# Side-chain changes in a minibinder against hemerythrin

The target was a protein annotated as a hemerythrin from Pseudomonadota, and the sequence used may represent just one domain of it.

Target sequence: MSDSQSSAIPEIDIRNLVPVQRHAKIFEMVGSLKPGGAFVFINDHDPKPLHYQLEAEHPKQFSWTYLESGPHAWKIRIGKPAQ

Starting design, a 77-residue minibinder: NNKSERRERILKKYEKRIRKKLEERLGGIVSPETIQDMFDLLAFRVREKIEEGDDEDLEKKLERFVDATIKIYLKNQ

The two are predicted to dock like this:
């Protein structure tokens, strides 16, 4: 298979951002998701409150998948189902 | 300006409410560090909602938002 290219799923590392910037970036990316779209972020701890907040504001609208669960990095994929 | 002062007053009011409700409902169930993370996130979302619109229904919307969010936090414990 040729390297036609990156899978096109954006990946952002937020570990060097302070908490308010992490929240702002994640909610910006969530608001920009189109049906069928996804992004991945990398955090330095399990972002459980962010998961719960997403569920509270957007019940059943997004998927949350742990791609990596520590101990050094937590990598989470947030996806929006295709219509 | 007057809008900026009103927004900050509303934000401070809801930061107090959020802190109080998190401690009452989740204190002793989750760690203080988790309480702080929950507070930081929820206060951030409240600030954004205040900045998006400051109409006469804002505080009713904020109260519903905070209560619903904390119910979800508790449900997922």
């Amino acid at each position: 298979m040729s390297d036609s290219q990156s899978s096109a799923i954006p990946e952002i590392d937020i570990r060097n951002l302070v908490p308010v910037q992490r929240h702002a970036k994640i909610f910006e990316m969530v608001g920009s998701l189109k049906p069928g779209g996804a992004f991945v972020f990398i955090n330095d701890h399990d972002p459980k409150p962010l998961h719960y907040q997403l569920e509270a504001e957007h019940p059943k609208q997004f998927s949350w998948t742990y791609l990596e669960s520590g101990p050094h990095a937590w990598k989470i994929r947030i996806g929006k189902p295709a219509q | 300006n007057n809008k900026s002062e009103r927004r900050e007053r509303i934000l401070k009011k809801y930061e107090k409410r959020i802190r109080k409700k998190l401690e009452e409902r989740l204190g002793g169930i989750v760690s203080p560090e988790t309480i702080q993370d929950m507070f930081d996130l929820l206060a951030f979302r409240v600030r954004e909602k205040i900045e998006e619109g400051d109409d006469e229904d804002l505080e009713k919307k904020l109260e519903r938002f905070v209560d619903a969010t904390i119910k979800i936090y508790l449900k997922n414990q």

The site lay mainly on two helical stretches of the target, one bearing V20, H23, A24 and F27, the other P49, L50, Y52, Q53, A56 and E57. The binder met this partly nonpolar surface with its second and third helices. All structures and binding effects described here were computed, and none was measured.

## Candidate 1: L41F

In the starting design, binder L41 on helix 2 nestled among target H23, P49, L50 and Q53. Changing it to phenylalanine was predicted to impair binding severely. No reliable bound arrangement emerged, perhaps because the rigid ring did not fit the space that leucine filled.

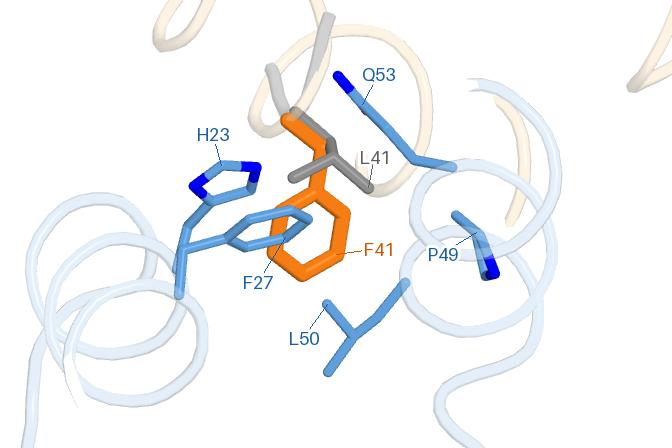
L41F beside target H23, F27, P49, L50 and Q53, with the old side chain gray, the new one orange and target residues blue. Dashes in these pictures mark polar contacts in a single prediction; only those that persist from model to model count as bonds in the text.

## Candidate 2: L41Q and N76W

The same leucine became glutamine, while binder N76 on helix 3, which lay against target Y52 and shared a backbone hydrogen bond with it, became tryptophan. Predicted affinity fell steeply, and the starting design remained the current lead. The binder could not be placed with confidence. Burying a polar amide or adding a bulky indole could each have been responsible.

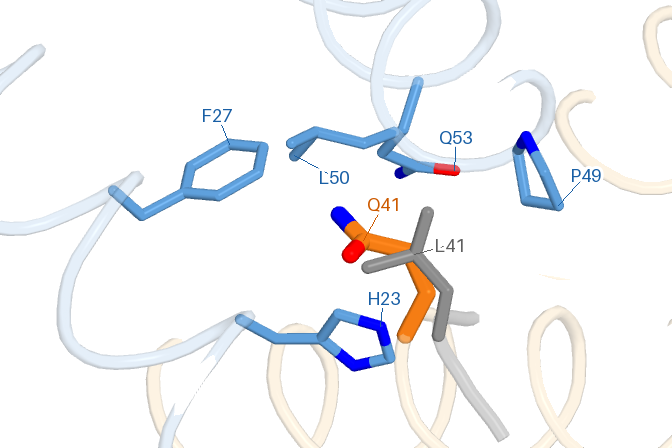
L41Q with target H23, F27, P49, L50 and Q53.

## Candidate 3: A68K and I72V

On binder helix 3, A68, which had no steady target contact, became lysine, and I72, which rested on target Y52 and A56, became valine. The pair was expected to enhance affinity, and this candidate became the current lead. K68 reached target A56 and hydrogen-bonded to its backbone, while V72 kept both of isoleucine's partners. The added bond was a plausible source of the gain, although neither change was tested alone.

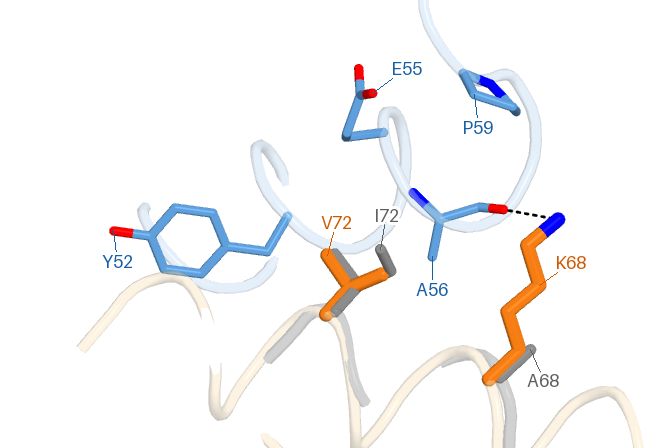
A68K and I72V near target Y52, E55, A56 and P59.

## Candidate 4: T69S and Y73M

Serine replaced binder T69, which only grazed target Q53 and A56. One turn along helix 3, methionine replaced Y73, which touched target P49 and Y52 and hydrogen-bonded to Q53. The result was a better predicted binder, and both changes were carried forward. S69 now supplied the hydrogen bond to Q53 and M73 lay against Y52, although binder R45 lost its contact with Q53. Dividing the tyrosine's polar and nonpolar roles between two residues may have suited the surface better.

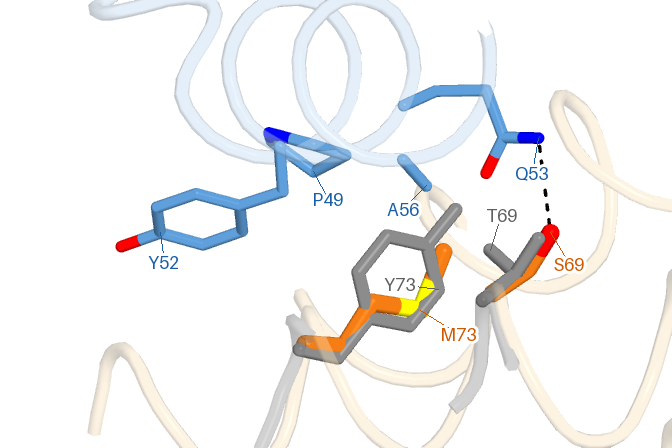
T69S and Y73M facing target P49, Y52, Q53 and A56.

## Candidate 5: D37E and L41K

Binder D37 on helix 2, in faint contact with target H45 and P49, was lengthened to glutamate, and L41, still seated among target H23, P49, L50 and Q53, became lysine. Together they were expected to hurt badly and were dropped. The modelled complex was uncertain, but a charge in leucine's largely nonpolar niche seemed the likelier problem.

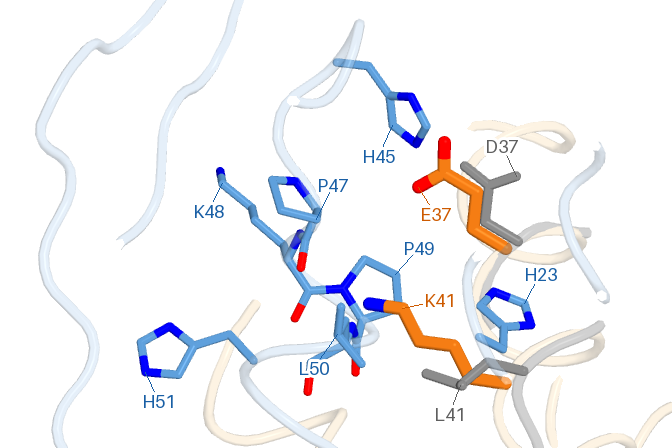
D37E and L41K laid onto the earlier design's pose, with target residues including H23, H45, P49 and L50.

## Candidate 6: R45F

Binder R45 on helix 2 leaned on target F27 and formed a salt bridge with E57. With phenylalanine there, the candidate was a far poorer predicted binder. F45 touched F27 and Q53, and binder D37 and F65 gained contacts with target P49 and Q53, respectively. The salt bridge was gone, however, and the extra packing apparently could not replace it.

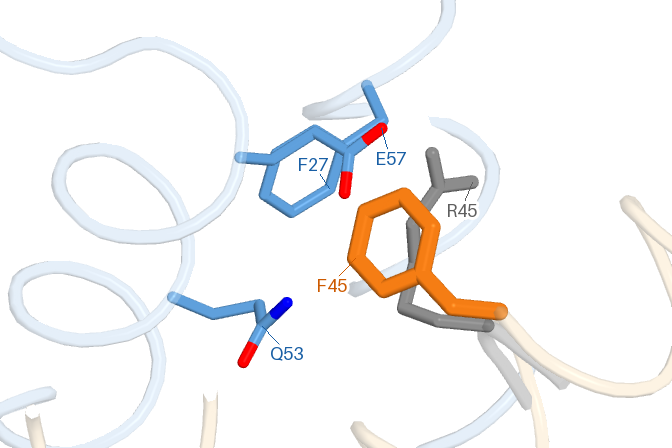
R45F alongside target F27, Q53 and E57.

## Candidate 7: L42E and M73L

Glutamate replaced binder L42, a helix 2 residue that just brushed target Q53, and leucine replaced M73, which lay against target Y52. These changes were expected to reduce affinity greatly. No dependable complex was available to explain why. The new charge may have disturbed the binder's own helix packing, or branched leucine may have fitted Y52 less well than flexible methionine.

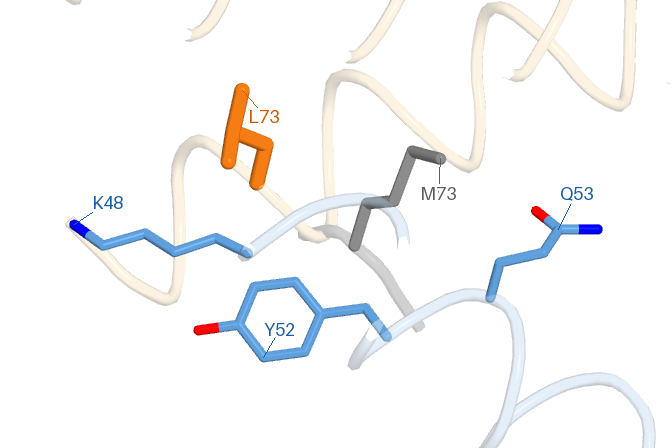
M73L near target K48, Y52 and Q53.

## Candidate 8: F44Q and V72F

Binder F44 on helix 2, which covered target H23 and A24, became glutamine, while V72, which met target Y52, E55 and A56, became phenylalanine. Predicted affinity dropped far below that of the current lead. Q44 kept A24 but lost H23, F72 retained valine's partners, and binder L41 gained target F27. Losing the ring against H23 was a possible cause, though crowding at position 72 could not be excluded.

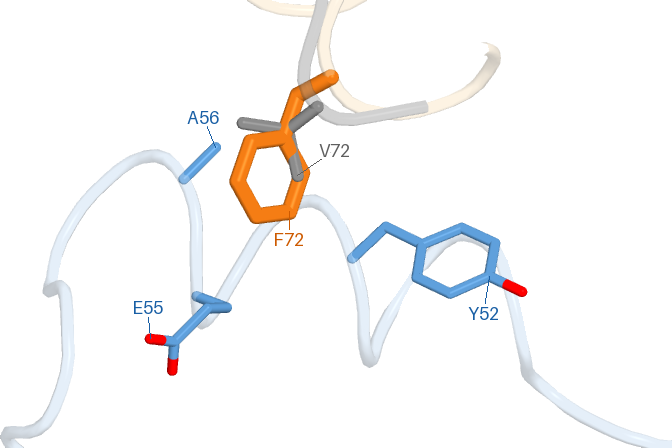
V72F against target Y52, E55 and A56.

## Candidate 9: F44Y

This change added a hydroxyl to binder F44, the ring over target H23 and A24. Predicted affinity was essentially unchanged, so the current lead stayed. Y44 kept both contacts, and binder R45 regained target Q53. The ring itself seemed to matter here, with the hydroxyl merely tolerated.

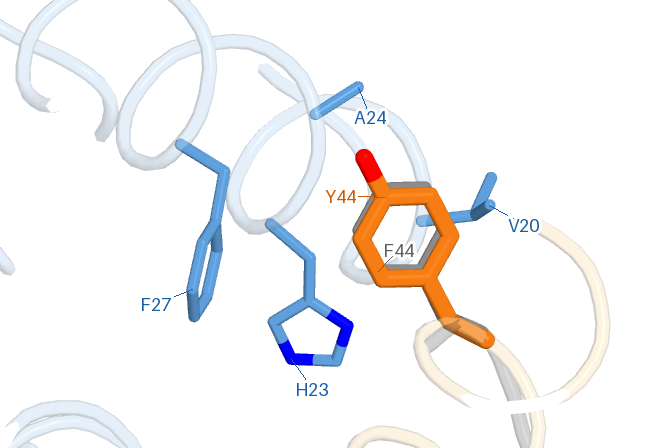
F44Y with target V20, H23, A24 and F27.

## Candidate 10: L41T and L42A

Two adjacent binder leucines were shortened: L41, among target H23, P49, L50 and Q53, to threonine, and L42, at the edge of Q53, to alanine. The combination was predicted to impair binding heavily and yielded no trustworthy placement. It probably removed too much nonpolar bulk, though the share of each change was unknown.

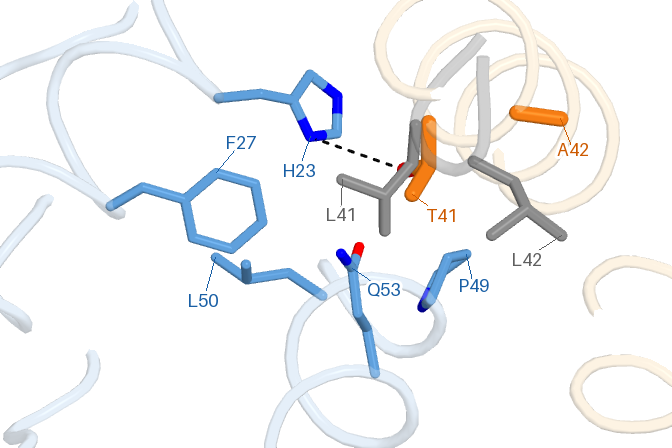
L41T and L42A beside target H23, F27, P49, L50 and Q53.

## Candidate 11: R45I

Isoleucine took the place of binder R45, the partner of target F27 and E57. This single change was expected to reduce affinity sharply. The binding geometry was unresolved, but isoleucine, like phenylalanine, cannot form a salt bridge, which strengthened the inference that pairing with E57 mattered.

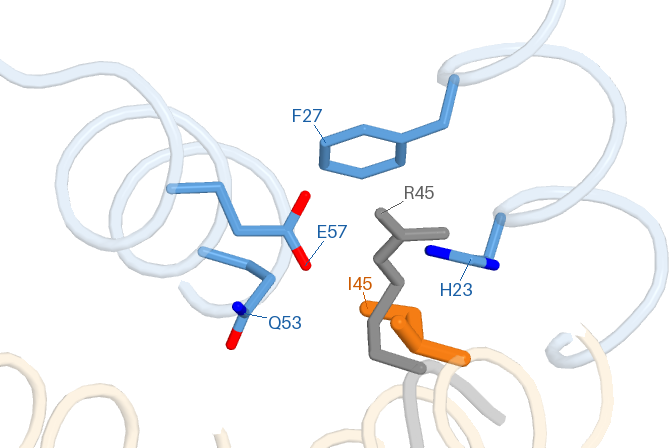
R45I near target H23, F27, Q53 and E57.

## Candidate 12: R7K and F44Y

Binder R7 on helix 1, which had no lasting target contact, became lysine, and F44, over target H23 and A24, again became tyrosine. The pair was expected neither to help nor to hurt and was not kept. K7 stayed off the target, Y44 held the same partners, and binder R45 again picked up target Q53. The match with candidate 9 suggested that R7K contributed little.

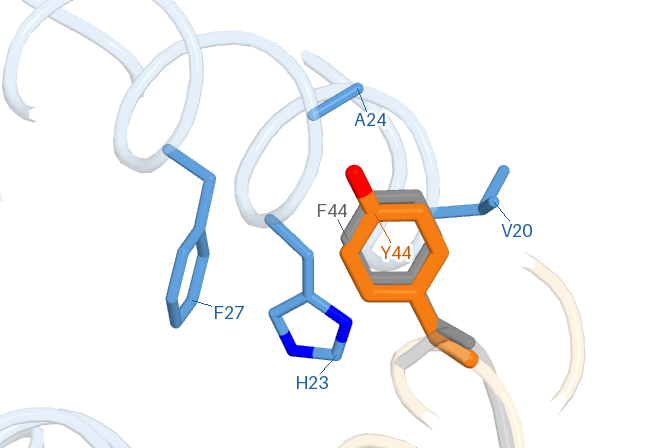
F44Y facing target V20, H23, A24 and F27.

## Candidate 13: F65Y and S69G

On binder helix 3, F65, which rested against target E57, became tyrosine, and S69, hydrogen-bonded to target Q53, became glycine. This was a much poorer predicted binder. Y65 formed hydrogen bonds to Q53 and E57, but G69 scarcely reached Q53. Target Y52 lost its contact with binder M73 and its backbone hydrogen bond with N76, while binder L41 traded target L50 for F27. The binder seemed to have shifted, at a cost that the new bonds did not repay.

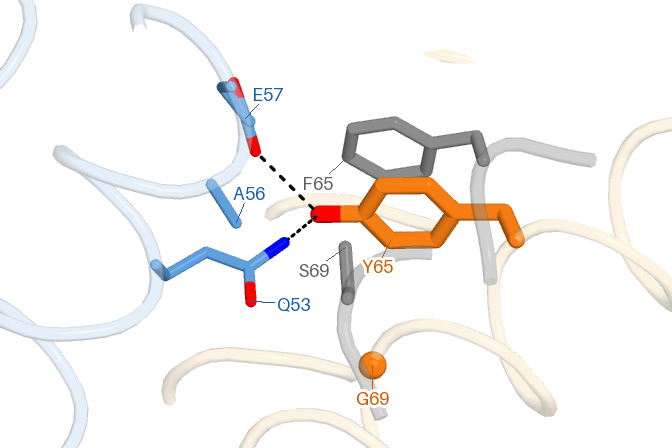
F65Y and S69G with target Q53, A56 and E57.

## Candidate 14: D37T and R45M

Threonine replaced binder D37, which skimmed target H45 and P49, and methionine replaced R45, which engaged target F27 and E57. Predicted affinity fell a long way, and no convincing complex was found. Methionine is long but uncharged, so loss of the salt bridge again fitted the result, although D37T may have contributed.

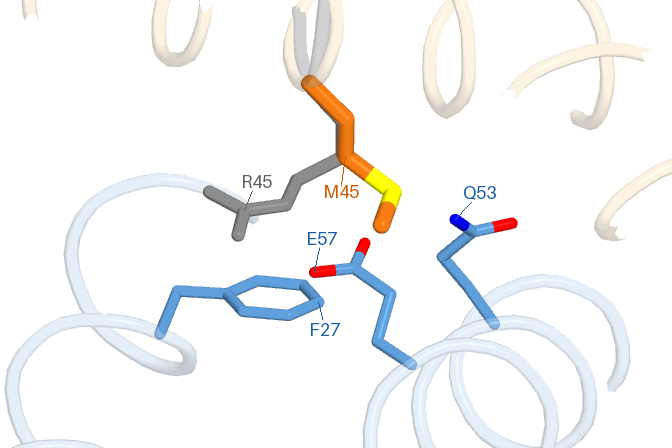
R45M laid onto the earlier design's pose, with target F27, Q53 and E57.

## Candidate 15: L41Y and R45K

Binder L41, surrounded by target H23, P49, L50 and Q53, became tyrosine, and R45, spanning target F27 and E57, became lysine. The changes were expected to hurt greatly, and the binder's position was left in doubt. Given candidate 1, a ring at position 41 could have sufficed, so whether lysine could stand in for arginine remained open.

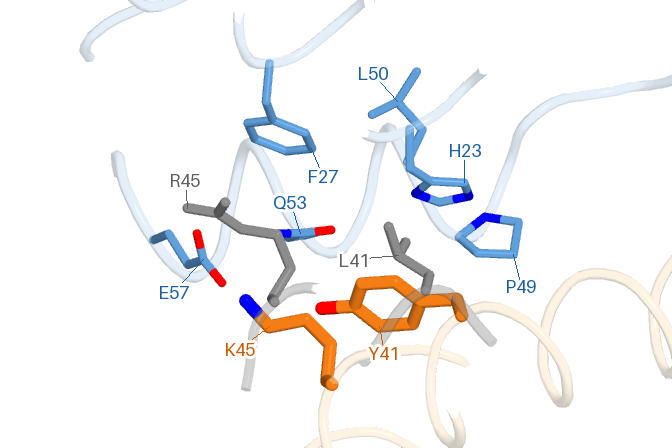
L41Y and R45K among target H23, F27, P49, L50, Q53 and E57.

## Candidate 16: M38A

Binder M38 on helix 2, which lay against target P49, was trimmed to alanine. The change was predicted to improve binding and was kept. A38 still touched P49, binder T34 and D37 now settled against that proline too, and D37 also met target H45. The smaller side chain probably let this part of the helix approach more closely.

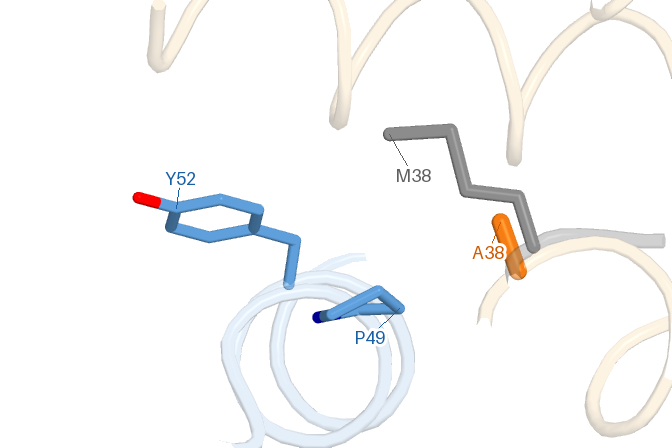
M38A beside target P49 and Y52.

## The resulting design: M38A, K68, S69, V72 and M73

Candidate 16 was the best design overall. It combined M38A, A68K, T69S, I72V and Y73M and was a far better predicted binder than the starting design, with a confidently modelled interface.

Final sequence: NNKSERRERILKKYEKRIRKKLEERLGGIVSPETIQDAFDLLAFRVREKIEEGDDEDLEKKLERFVDKSIKVMLKNQ

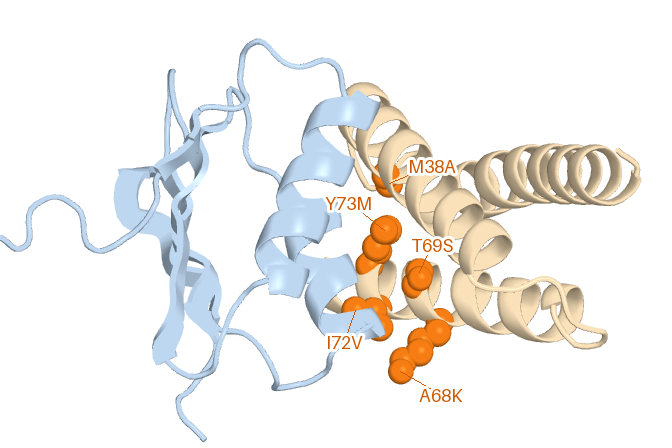
The whole final complex, with the target pale blue, the binder pale orange and side chains that differ from the start as orange spheres.

## What the predictions favored

On binder helix 2, the predictions favored leucine at 41, central among target H23, F27, P49, L50 and Q53, and arginine at 45, which combined contact with F27 and a salt bridge to E57. Position 44 accepted either phenylalanine or tyrosine over target H23 and A24. A small residue at 38 suited target P49, with neighboring binder D37 hydrogen-bonding to target H45.

On helix 3, the favored set was phenylalanine at 65 against target E57, lysine at 68 reaching the backbone of A56, and serine at 69 bonding to Q53. Modest nonpolar residues at 72 and 73 joined binder N76 around target Y52. These preferences were less certain individually, because they came from paired changes.

The predictions argued most directly against a ring at binder position 41 or a nonpolar replacement at 45. Polar or charged residues at 41, glutamine at 44 and glycine at 69 also warranted caution, though each appeared only alongside another change. New contacts were not enough when established ones were lost.